# Recognition of a Roseovarius indicus protein by an antibody Fv

The target was a carboxymuconolactone decarboxylase family protein from Roseovarius indicus, or possibly one domain of it.

Target sequence: MSEKHDAGMAVRRRVLGEAHVDRAEAAKTPLDAPFQEMITEGAWGTVWASDAISLRERSMLTLALLAATGNFEEIPMHIRATARTGASARDVAEAFQHVAV

Starting Fv: VH: QVQLQQSRAELARPGASVKMSCKASGYKFLRYSIQWVKQRPGQALEWIGYILAHNNESKNNQKFKDKATLTADKSSSTAYMQLSSLTSDDSAVYYCARHDSKNSYWGQGTTLTVSS VL: DIVLTQSPAILSVTPGDSVSLSCRASQSVEDELHWYQQRSHESPRLLITYANKLASGIPSRFSGNGSGTDFTLNINSVETEDFGMYFCQQSFSIIQTFGGGTKLEIK

Modelled complex:
Amino acid sequence: MSEKHDAGMAVRRRVLGEAHVDRAEAAKTPLDAPFQEMITEGAWGTVWASDAISLRERSMLTLALLAATGNFEEIPMHIRATARTGASARDVAEAFQHVAV
Amino acid sequence: QVQLQQSRAELARPGASVKMSCKASGYKFLRYSIQWVKQRPGQALEWIGYILAHNNESKNNQKFKDKATLTADKSSSTAYMQLSSLTSDDSAVYYCARHDSKNSYWGQGTTLTVSS
Amino acid sequence: DIVLTQSPAILSVTPGDSVSLSCRASQSVEDELHWYQQRSHESPRLLITYANKLASGIPSRFSGNGSGTDFTLNINSVETEDFGMYFCQQSFSIIQTFGGGTKLEIK
């Protein structure tokens, strides 16, 4: 596995929690494993692993994008992740207000 | 076998700094964070923070924000903690740990004694 | 910080007794509550993860229950190797915390 994959996994554990990551890894199938590897490297190992903006800011952006694109099923997971990323309830509300305008 | 090997006991003077190490083996070092914990004699465990080795990103409890600096060297699979401006309150055993959802792997602890 | 309050502070028992140790969180931590054992001069050892899951290699006389704010560690038929300190830890927040501990000592 690449360094980018490994870094992505470490970040993913910090943002989503150990149990979530372990369940997701155990649930991979041969059919979806290549996609999951791409997401781990791309989303987690590239975007989330960058320190250009804070984890708090990334949570706010992610929630706004999920809402704006209609990917509502992912929103609860990322709301729970705010406990680790440091985005407050007010931060989340402000992000969603941006989507509404 | 996952192992965390910590550096030997340190003796330091008030006002000095010390840097202790935690060498990891038996797993993909970049794949997991390393967490640090303090324990004064006869006292509870105190969570200090974690370090992500790929970019040296860390997050500390506010109590340790200006006390502990967490770093890692991915080429040697080693995490470091530097304690600055030492006082007698810093005398403790310090542990490094790596967790997943079913297991917890701890170093043997590094004892720091700060005396005048 | 999420405060974890453990009680009792000290629990004196005879080997063979069954005991329960309490951990109360200042706010909900869902199921992200973990229990550790620490014998004298040793590193902590994970007993229970995620409130009620037995960690690898831990005897079945240990069990955990609870969710939200109230959690219990149970030790069925205490053995001499069980004396020592017990700590709870939450991983719900990015800033994790430990409880103050319960000392399990021989009566």
């Amino acid at each position: 596995m690449s360094e980018k994959h490994d870094a992505g996994m470490a970040v993913r554990r910090r943002v989503l929690g150990e149990a979530h990551v372990d369940r997701a890894e155990a649930a991979k199938t041969p059919l979806d494993a290549p996609f999951q590897e791409m997401i781990t490297e791309g989303a987690w190992g590239t975007v989330w692993a960058s320190d250009a903006i804070s984890l708090r800011e990334r949570s706010m952006l992610t929630l706004a994008l999920l809402a704006a694109t209609g990917n509502f099923e992912e929103i609860p997971m990322h709301i729970r992740a705010t406990a680790r990323t440091g985005a407050s309830a007010r931060d989340v509300a402000e992000a969603f207000q941006h989507v509404a305008v | 076998q996952v192992q965390l090997q910590q550096s030997r006991a340190e003796l330091a003077r008030p006002g000095a700094s010390v840097k202790m190490s935690c060498k990891a083996s038996g797993y993909k070092f970049l794949r997991y964070s390393i967490q640090w914990v303090k324990q004064r004699p006869g006292q509870a465990l105190e969570w200090i923070g974690y370090i992500l080795a790929h970019n040296n990103e860390s997050k500390n409890n506010q109590k340790f924000k200006d006390k502990a600096t967490l770093t890692a060297d991915k080429s040697s699979s080693t995490a470091y903690m530097q304690l600055s401006s030492l006082t007698s309150d810093d005398s403790a055993v310090y542990y490094c740990a790596r967790h997943d959802s079913k297991n917890s792997y701890w170093g043997q602890g590094t004892t720091l004694t700060v005396s005048s | 910080d999420i405060v974890l309050t453990q009680s009792p502070a000290i629990l004196s028992v005879t080997p063979g007794d069954s005991v329960s140790l309490s951990c109360r969180a200042s706010q909900s931590v869902e199921d992200e509550l973990h229990w550790y054992q620490q014998r004298s001069h040793e590193s902590p050892r994970l007993l229970i993860t995620y409130a009620n899951k037995l960690a690898s290699g831990i005897p079945s006389r240990f069990s955990g229950n609870g969710s939200g704010t109230d959690f219990t560690l149970n030790i069925n038929s205490v053995e001499t190797e069980d004396f020592g300190m017990y700590f709870c830890q939450q991983s719900f927040s990015i800033i994790q915390t430990f409880g103050g501990g319960t000392k399990l000592e021989i009566k």

The site was largely helical. One stretch ran from Glu3 and Asp6 through Arg13 and Arg14 to Glu18 and Asp22, with neighboring patches around Ala49 and Asp51 and around Ala83 and Arg84.

Antibody residues are labelled heavy or light and numbered sequentially along each chain; unlabelled residues belong to the target. Each mutant was made from the best design at that point, called the parent. All structures and outcomes were computational predictions, untested by experiment.

## 1. Heavy R31F/light E32D

The first mutant altered two salt-bridging residues. Heavy Arg31 had paired with Asp6, rested against Met9 and shared a backbone hydrogen bond with Ala10, while light Glu32 had paired with Arg84. Predicted binding was far weaker, and the starting design remained the parent.

The mutant could not be placed reliably on the target. Phenylalanine cannot form a salt bridge, and the shorter aspartate may have fallen short of Arg84, but their effects could not be separated.

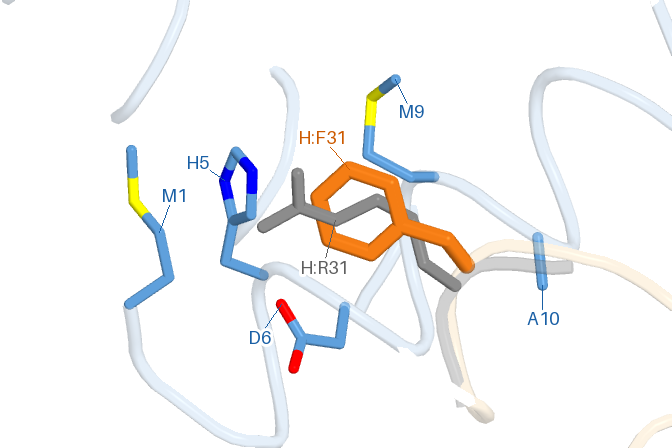
Heavy R31F near Asp6, Met9 and Ala10, with the old side chain in gray, the new one in orange and target residues in blue. Here and below, any dashes link polar atoms that lie close in one sampled model; the text counts only contacts that most of the models share.

## 2. Light S91E/I94E

Light Ser91 had grazed Arg84, while light Ile94 had packed against it and made a backbone hydrogen bond with Ala83. With glutamate at both positions, predicted affinity increased, and this mutant became the parent.

The contacts stayed much the same, with no new salt bridge. Added negative charge near Arg84 may have helped at longer range, although neither substitution was tested alone here.

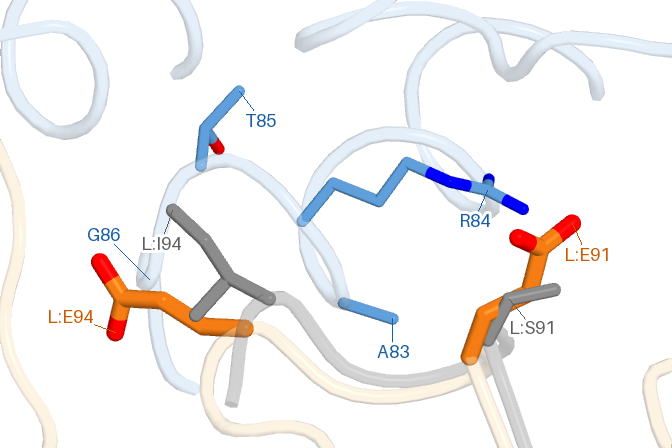
Light S91E/I94E beside target Ala83 and Arg84.

## 3. Heavy L52G

This substitution removed a side chain that had lain against Ala10 and Arg14. The modelled interaction got weaker, so the parent was kept.

Glycine made no lasting contact, and heavy His54 lost its hydrogen bond to the Ala49 backbone. A new hydrogen bond from heavy Tyr32 to Arg13 and packing of heavy His54 against Val11 did not compensate. Leucine probably supplied nonpolar surface and steadied its loop.

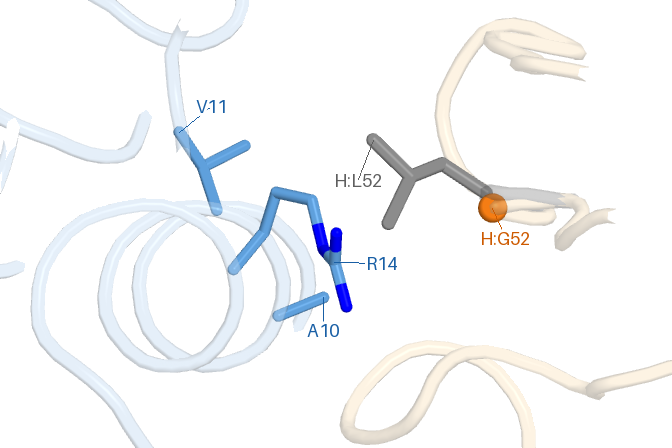
Heavy L52G with target Ala10, Val11 and Arg14.

## 4. Heavy R31E/light E94I

Heavy Arg31, the partner of Asp6, had its charge reversed, and light Glu94, which contacted Ala83 and Arg84, reverted to isoleucine. The pair was computed to be strongly unfavorable and was discarded.

No dependable binding arrangement emerged. Repulsion between heavy Glu31 and Asp6 was a plausible cause, though the lost charge near Arg84 may also have mattered.

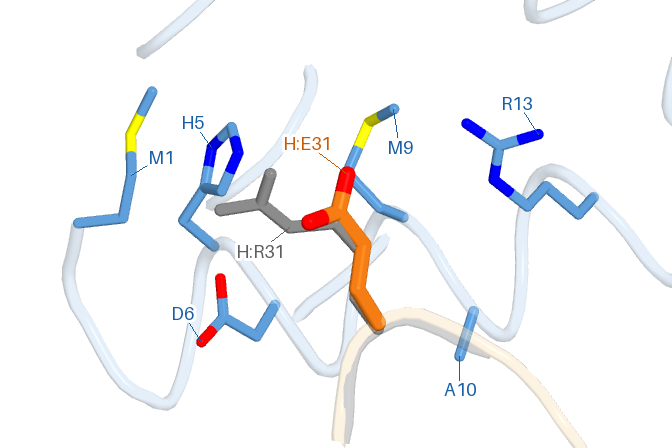
Heavy R31E among target Asp6, Met9, Ala10 and Arg13.

## 5. Heavy H99R

Arginine replaced heavy His99, a CDR-H3 residue in marginal contact with Glu18. Predicted binding was essentially unchanged, and the parent stayed.

Arginine also only brushed Glu18. An opposite charge nearby apparently offered little when no salt bridge formed.

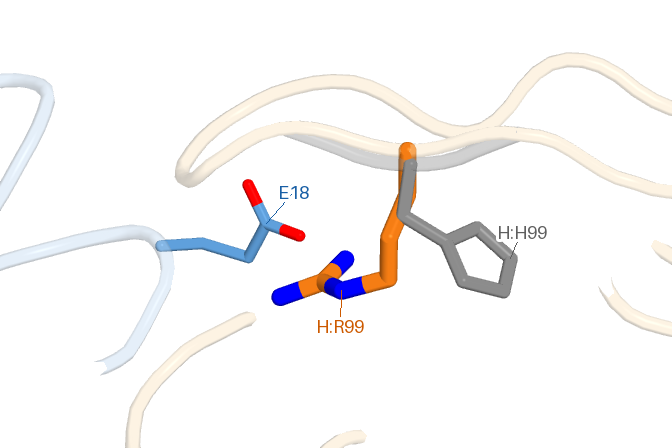
Heavy H99R beside target Glu18.

## 6. Heavy S33T

Heavy Ser33 had hydrogen-bonded to Arg14 in the starting design, but in the current parent it only skimmed Ala10 and Arg14. Its exchange for threonine was computed to be neutral and was not retained.

Threonine packed against Arg14, but the extra methyl group seemed to add too little to matter.

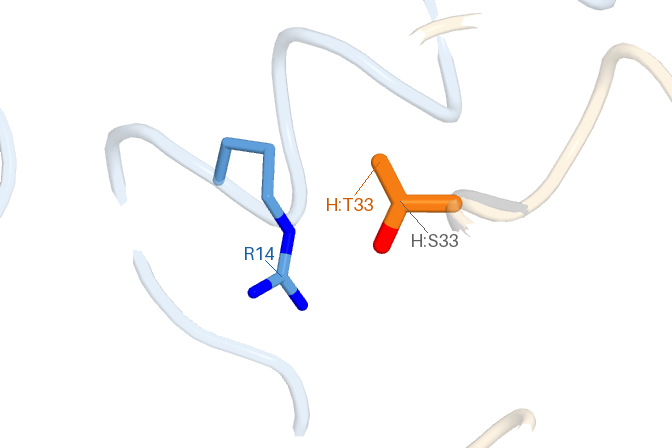
Heavy S33T next to target Arg14.

## 7. Light F92L

Leucine replaced light Phe92, which had rested on Ala83. Predicted affinity stayed about level, and phenylalanine was kept.

Leucine made only glancing contact with Ala83 and Arg84, which suggested that close packing by the aromatic ring contributed little.

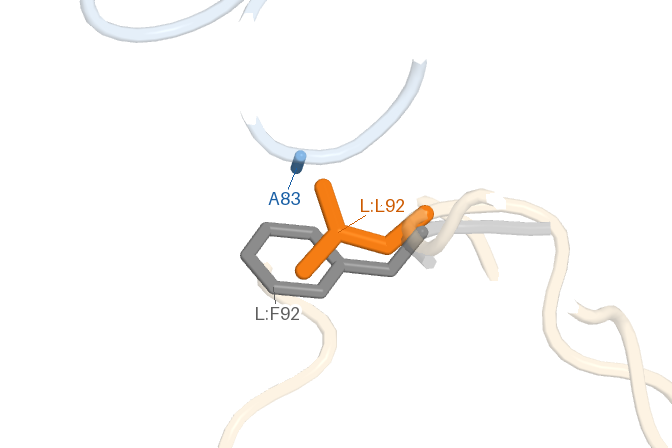
Light F92L beside target Ala83.

## 8. Heavy S33E

Heavy Ser33, still in faint contact with Ala10 and Arg14, was changed to glutamate. Predicted binding was improved, and the substitution was carried forward.

Glutamate formed a salt bridge with Arg14. Since threonine had touched the same arginine without benefit, the gain probably came from a negative charge on a side chain long enough to reach the guanidinium group.

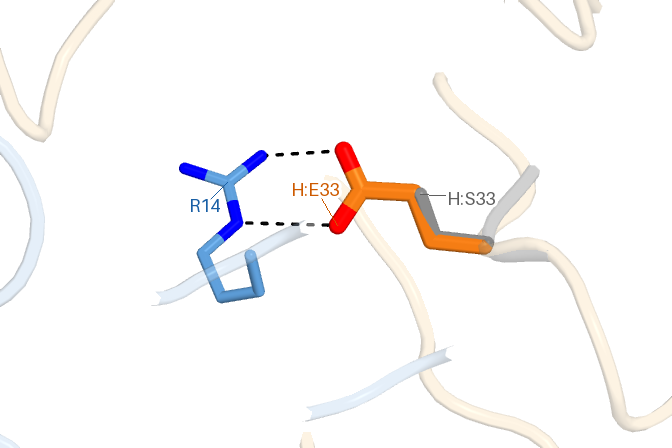
Heavy S33E next to target Arg14.

## 9. Heavy H99R

The arginine substitution recurred in the new parent, where heavy His99 still lay at the fringe of Glu18. Once more predicted binding was about the same, and histidine remained.

Arginine again scarcely engaged Glu18, so the acid at heavy position 33 did not appear to alter what this position could offer.

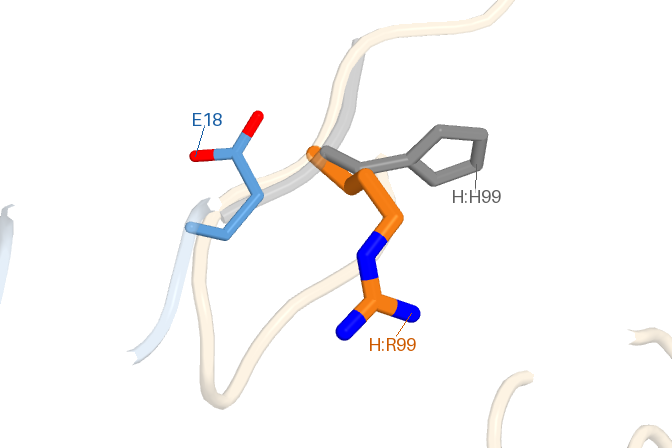
Heavy H99R with target Glu18.

## 10. Heavy E57Q

Heavy Glu57 in CDR-H2, which had lightly touched Asp51 and Leu55, was converted to its amide. The modelled interaction got stronger, making this mutant the parent.

Glutamine settled against Asp51. Removing the charge while preserving the size probably relieved repulsion between two carboxylates and allowed a closer approach.

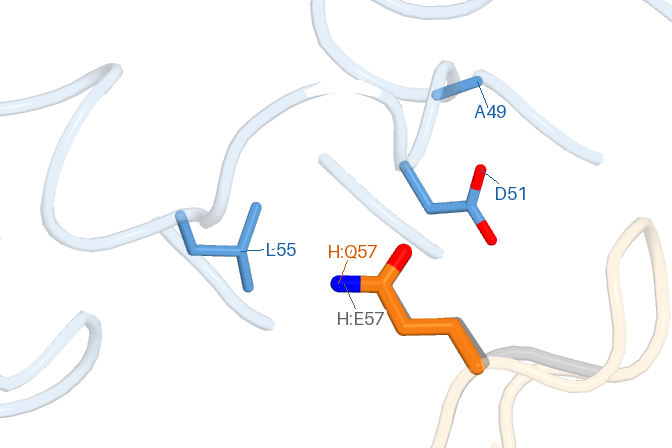
Heavy E57Q near target Ala49, Asp51 and Leu55.

## 11. Heavy L30F/S101G

Heavy Leu30 had leaned on Glu3. Heavy Ser101 had fitted against Glu18, Ala19 and Asp22, hydrogen-bonding to Asp22 through both backbone and side chain. With phenylalanine and glycine in their places, predicted affinity decreased, and the parent was retained.

Phenylalanine reached Asp6 as well as Glu3, whereas glycine kept only the backbone bond to Asp22. The contacts pointed to the missing serine side chain, but a cost from phenylalanine could not be excluded.

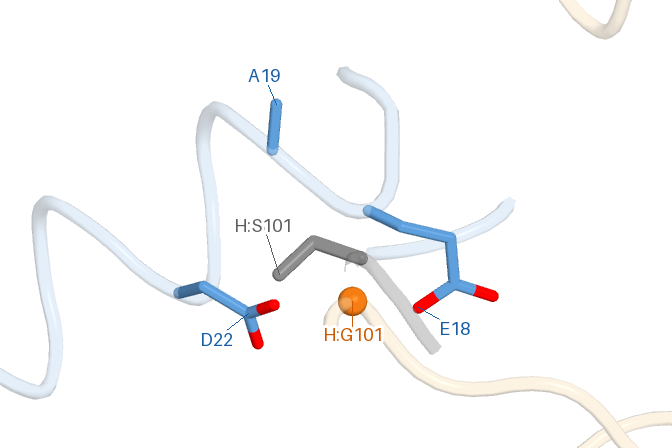
Heavy S101G with target Glu18, Ala19 and Asp22.

## 12. Light E91T

Light Glu91, introduced in the second mutant and only loosely touching Arg84, became threonine. Predicted binding was effectively unchanged, so glutamate stayed.

Threonine was just as peripheral. The charge here seemed dispensable, hinting that the earlier gain owed more to light I94E, although serine itself was not restored.

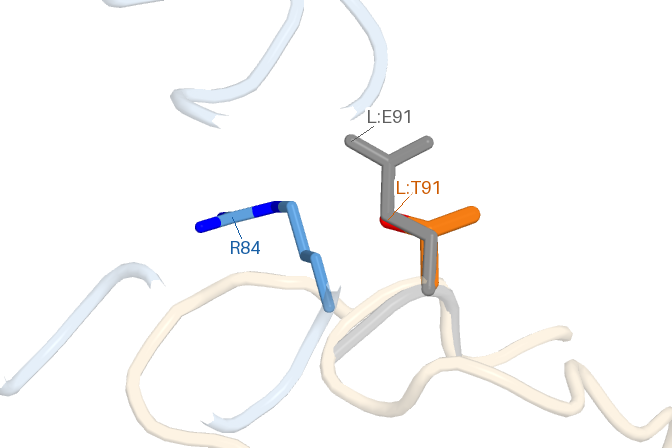
Light E91T beside target Arg84.

## 13. Light Q96E

Glutamate took the place of light Gln96, which had made slight contact with Arg14. The modelled interaction held steady, and the substitution was not adopted.

A salt bridge to Arg14 did form, so the contacts alone did not explain the result. Heavy Glu33 already paired with that arginine in the parent, and a second carboxylate may only have repaid the cost of shedding its water.

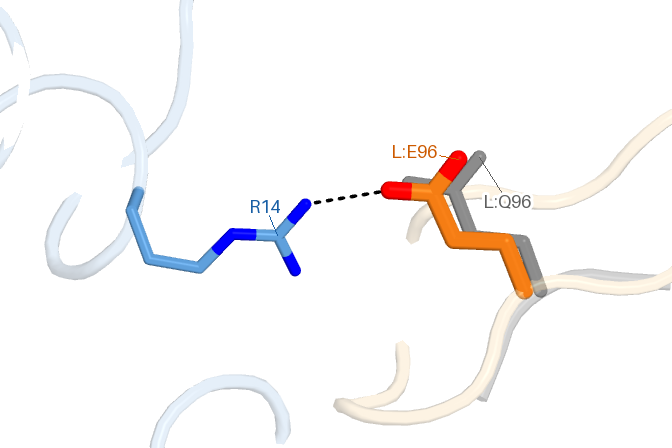
Light Q96E near target Arg14.

## 14. Light Y50G

Light Tyr50, which had packed against Ala19 and hydrogen-bonded to its backbone, was changed to glycine. This was computed to be roughly neutral, and the parent kept its tyrosine.

Glycine had no persistent contact with the target. The contacts did not reveal why the loss was tolerated.

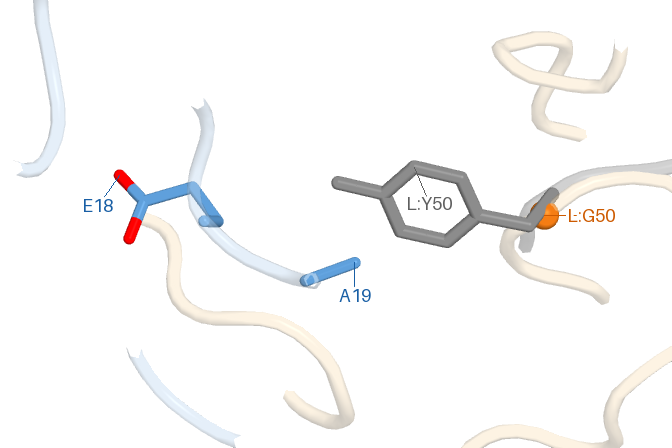
Light Y50G with target Glu18 and Ala19.

## 15. Heavy D100R/S101A

Heavy Asp100 had sat near the like-charged Asp22, while heavy Ser101 had hydrogen-bonded to that residue and lain against Glu18 and Ala19. With arginine and alanine substituted, predicted binding was greatly reduced, and the mutant was dropped.

Arginine merely grazed Glu18 and formed no bridge to Asp22. Alanine lost both hydrogen bonds, keeping only faint contact with Glu18 and Asp22. The missing hydroxyl, a loop disturbed by the bulky arginine, or both could have been responsible.

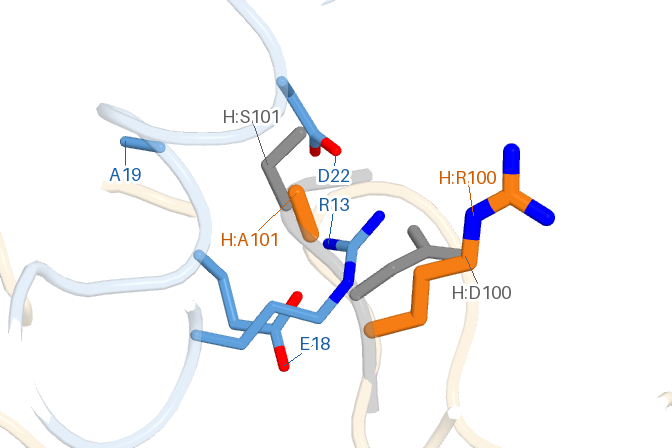
Heavy D100R/S101A near target Arg13, Glu18, Ala19 and Asp22.

## The resulting design and the preferences of the site

The best design was the tenth mutant, carrying heavy S33E/E57Q and light S91E/I94E. Its predicted binding was far stronger than that of the starting Fv, and its interface was modelled with moderate confidence.

Final Fv: VH: QVQLQQSRAELARPGASVKMSCKASGYKFLRYEIQWVKQRPGQALEWIGYILAHNNQSKNNQKFKDKATLTADKSSSTAYMQLSSLTSDDSAVYYCARHDSKNSYWGQGTTLTVSS VL: DIVLTQSPAILSVTPGDSVSLSCRASQSVEDELHWYQQRSHESPRLLITYANKLASGIPSRFSGNGSGTDFTLNINSVETEDFGMYFCQQEFSEIQTFGGGTKLEIK

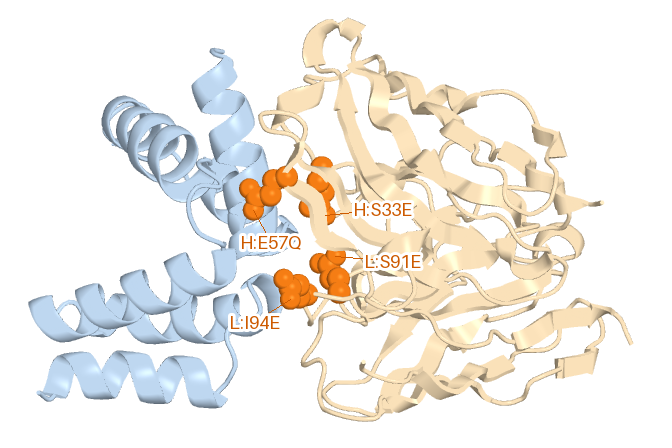
The final complex, with the target in pale blue, the antibody in pale orange and side chains that differ from the start as orange spheres.

The predictions favored charge matched to each patch of the target. Arg14 was best met by glutamate at heavy position 33, and Asp51 by neutral glutamine at heavy position 57. The basic patch suited an acidic light chain, with light Glu30 bridging to Arg80, light Glu32 bridging to Arg84 and light Glu94 packed alongside.

They also favored keeping a nonpolar side chain at heavy position 52, where leucine covered Ala10. Heavy Arg31 opposite Asp6 and the small hydrogen-bond donor heavy Ser101 opposite Asp22 appeared worth preserving, although the evidence for these, as for light Glu32 and Glu94, came from paired substitutions.

The changes tried at heavy position 99 and light positions 50, 92 and 96, along with light E91T, made little predicted difference, even when contacts appeared or vanished. What the predictions argued against was placing acids beside Asp6 or Asp51, and trimming the closely fitted side chains at heavy positions 52 and 101.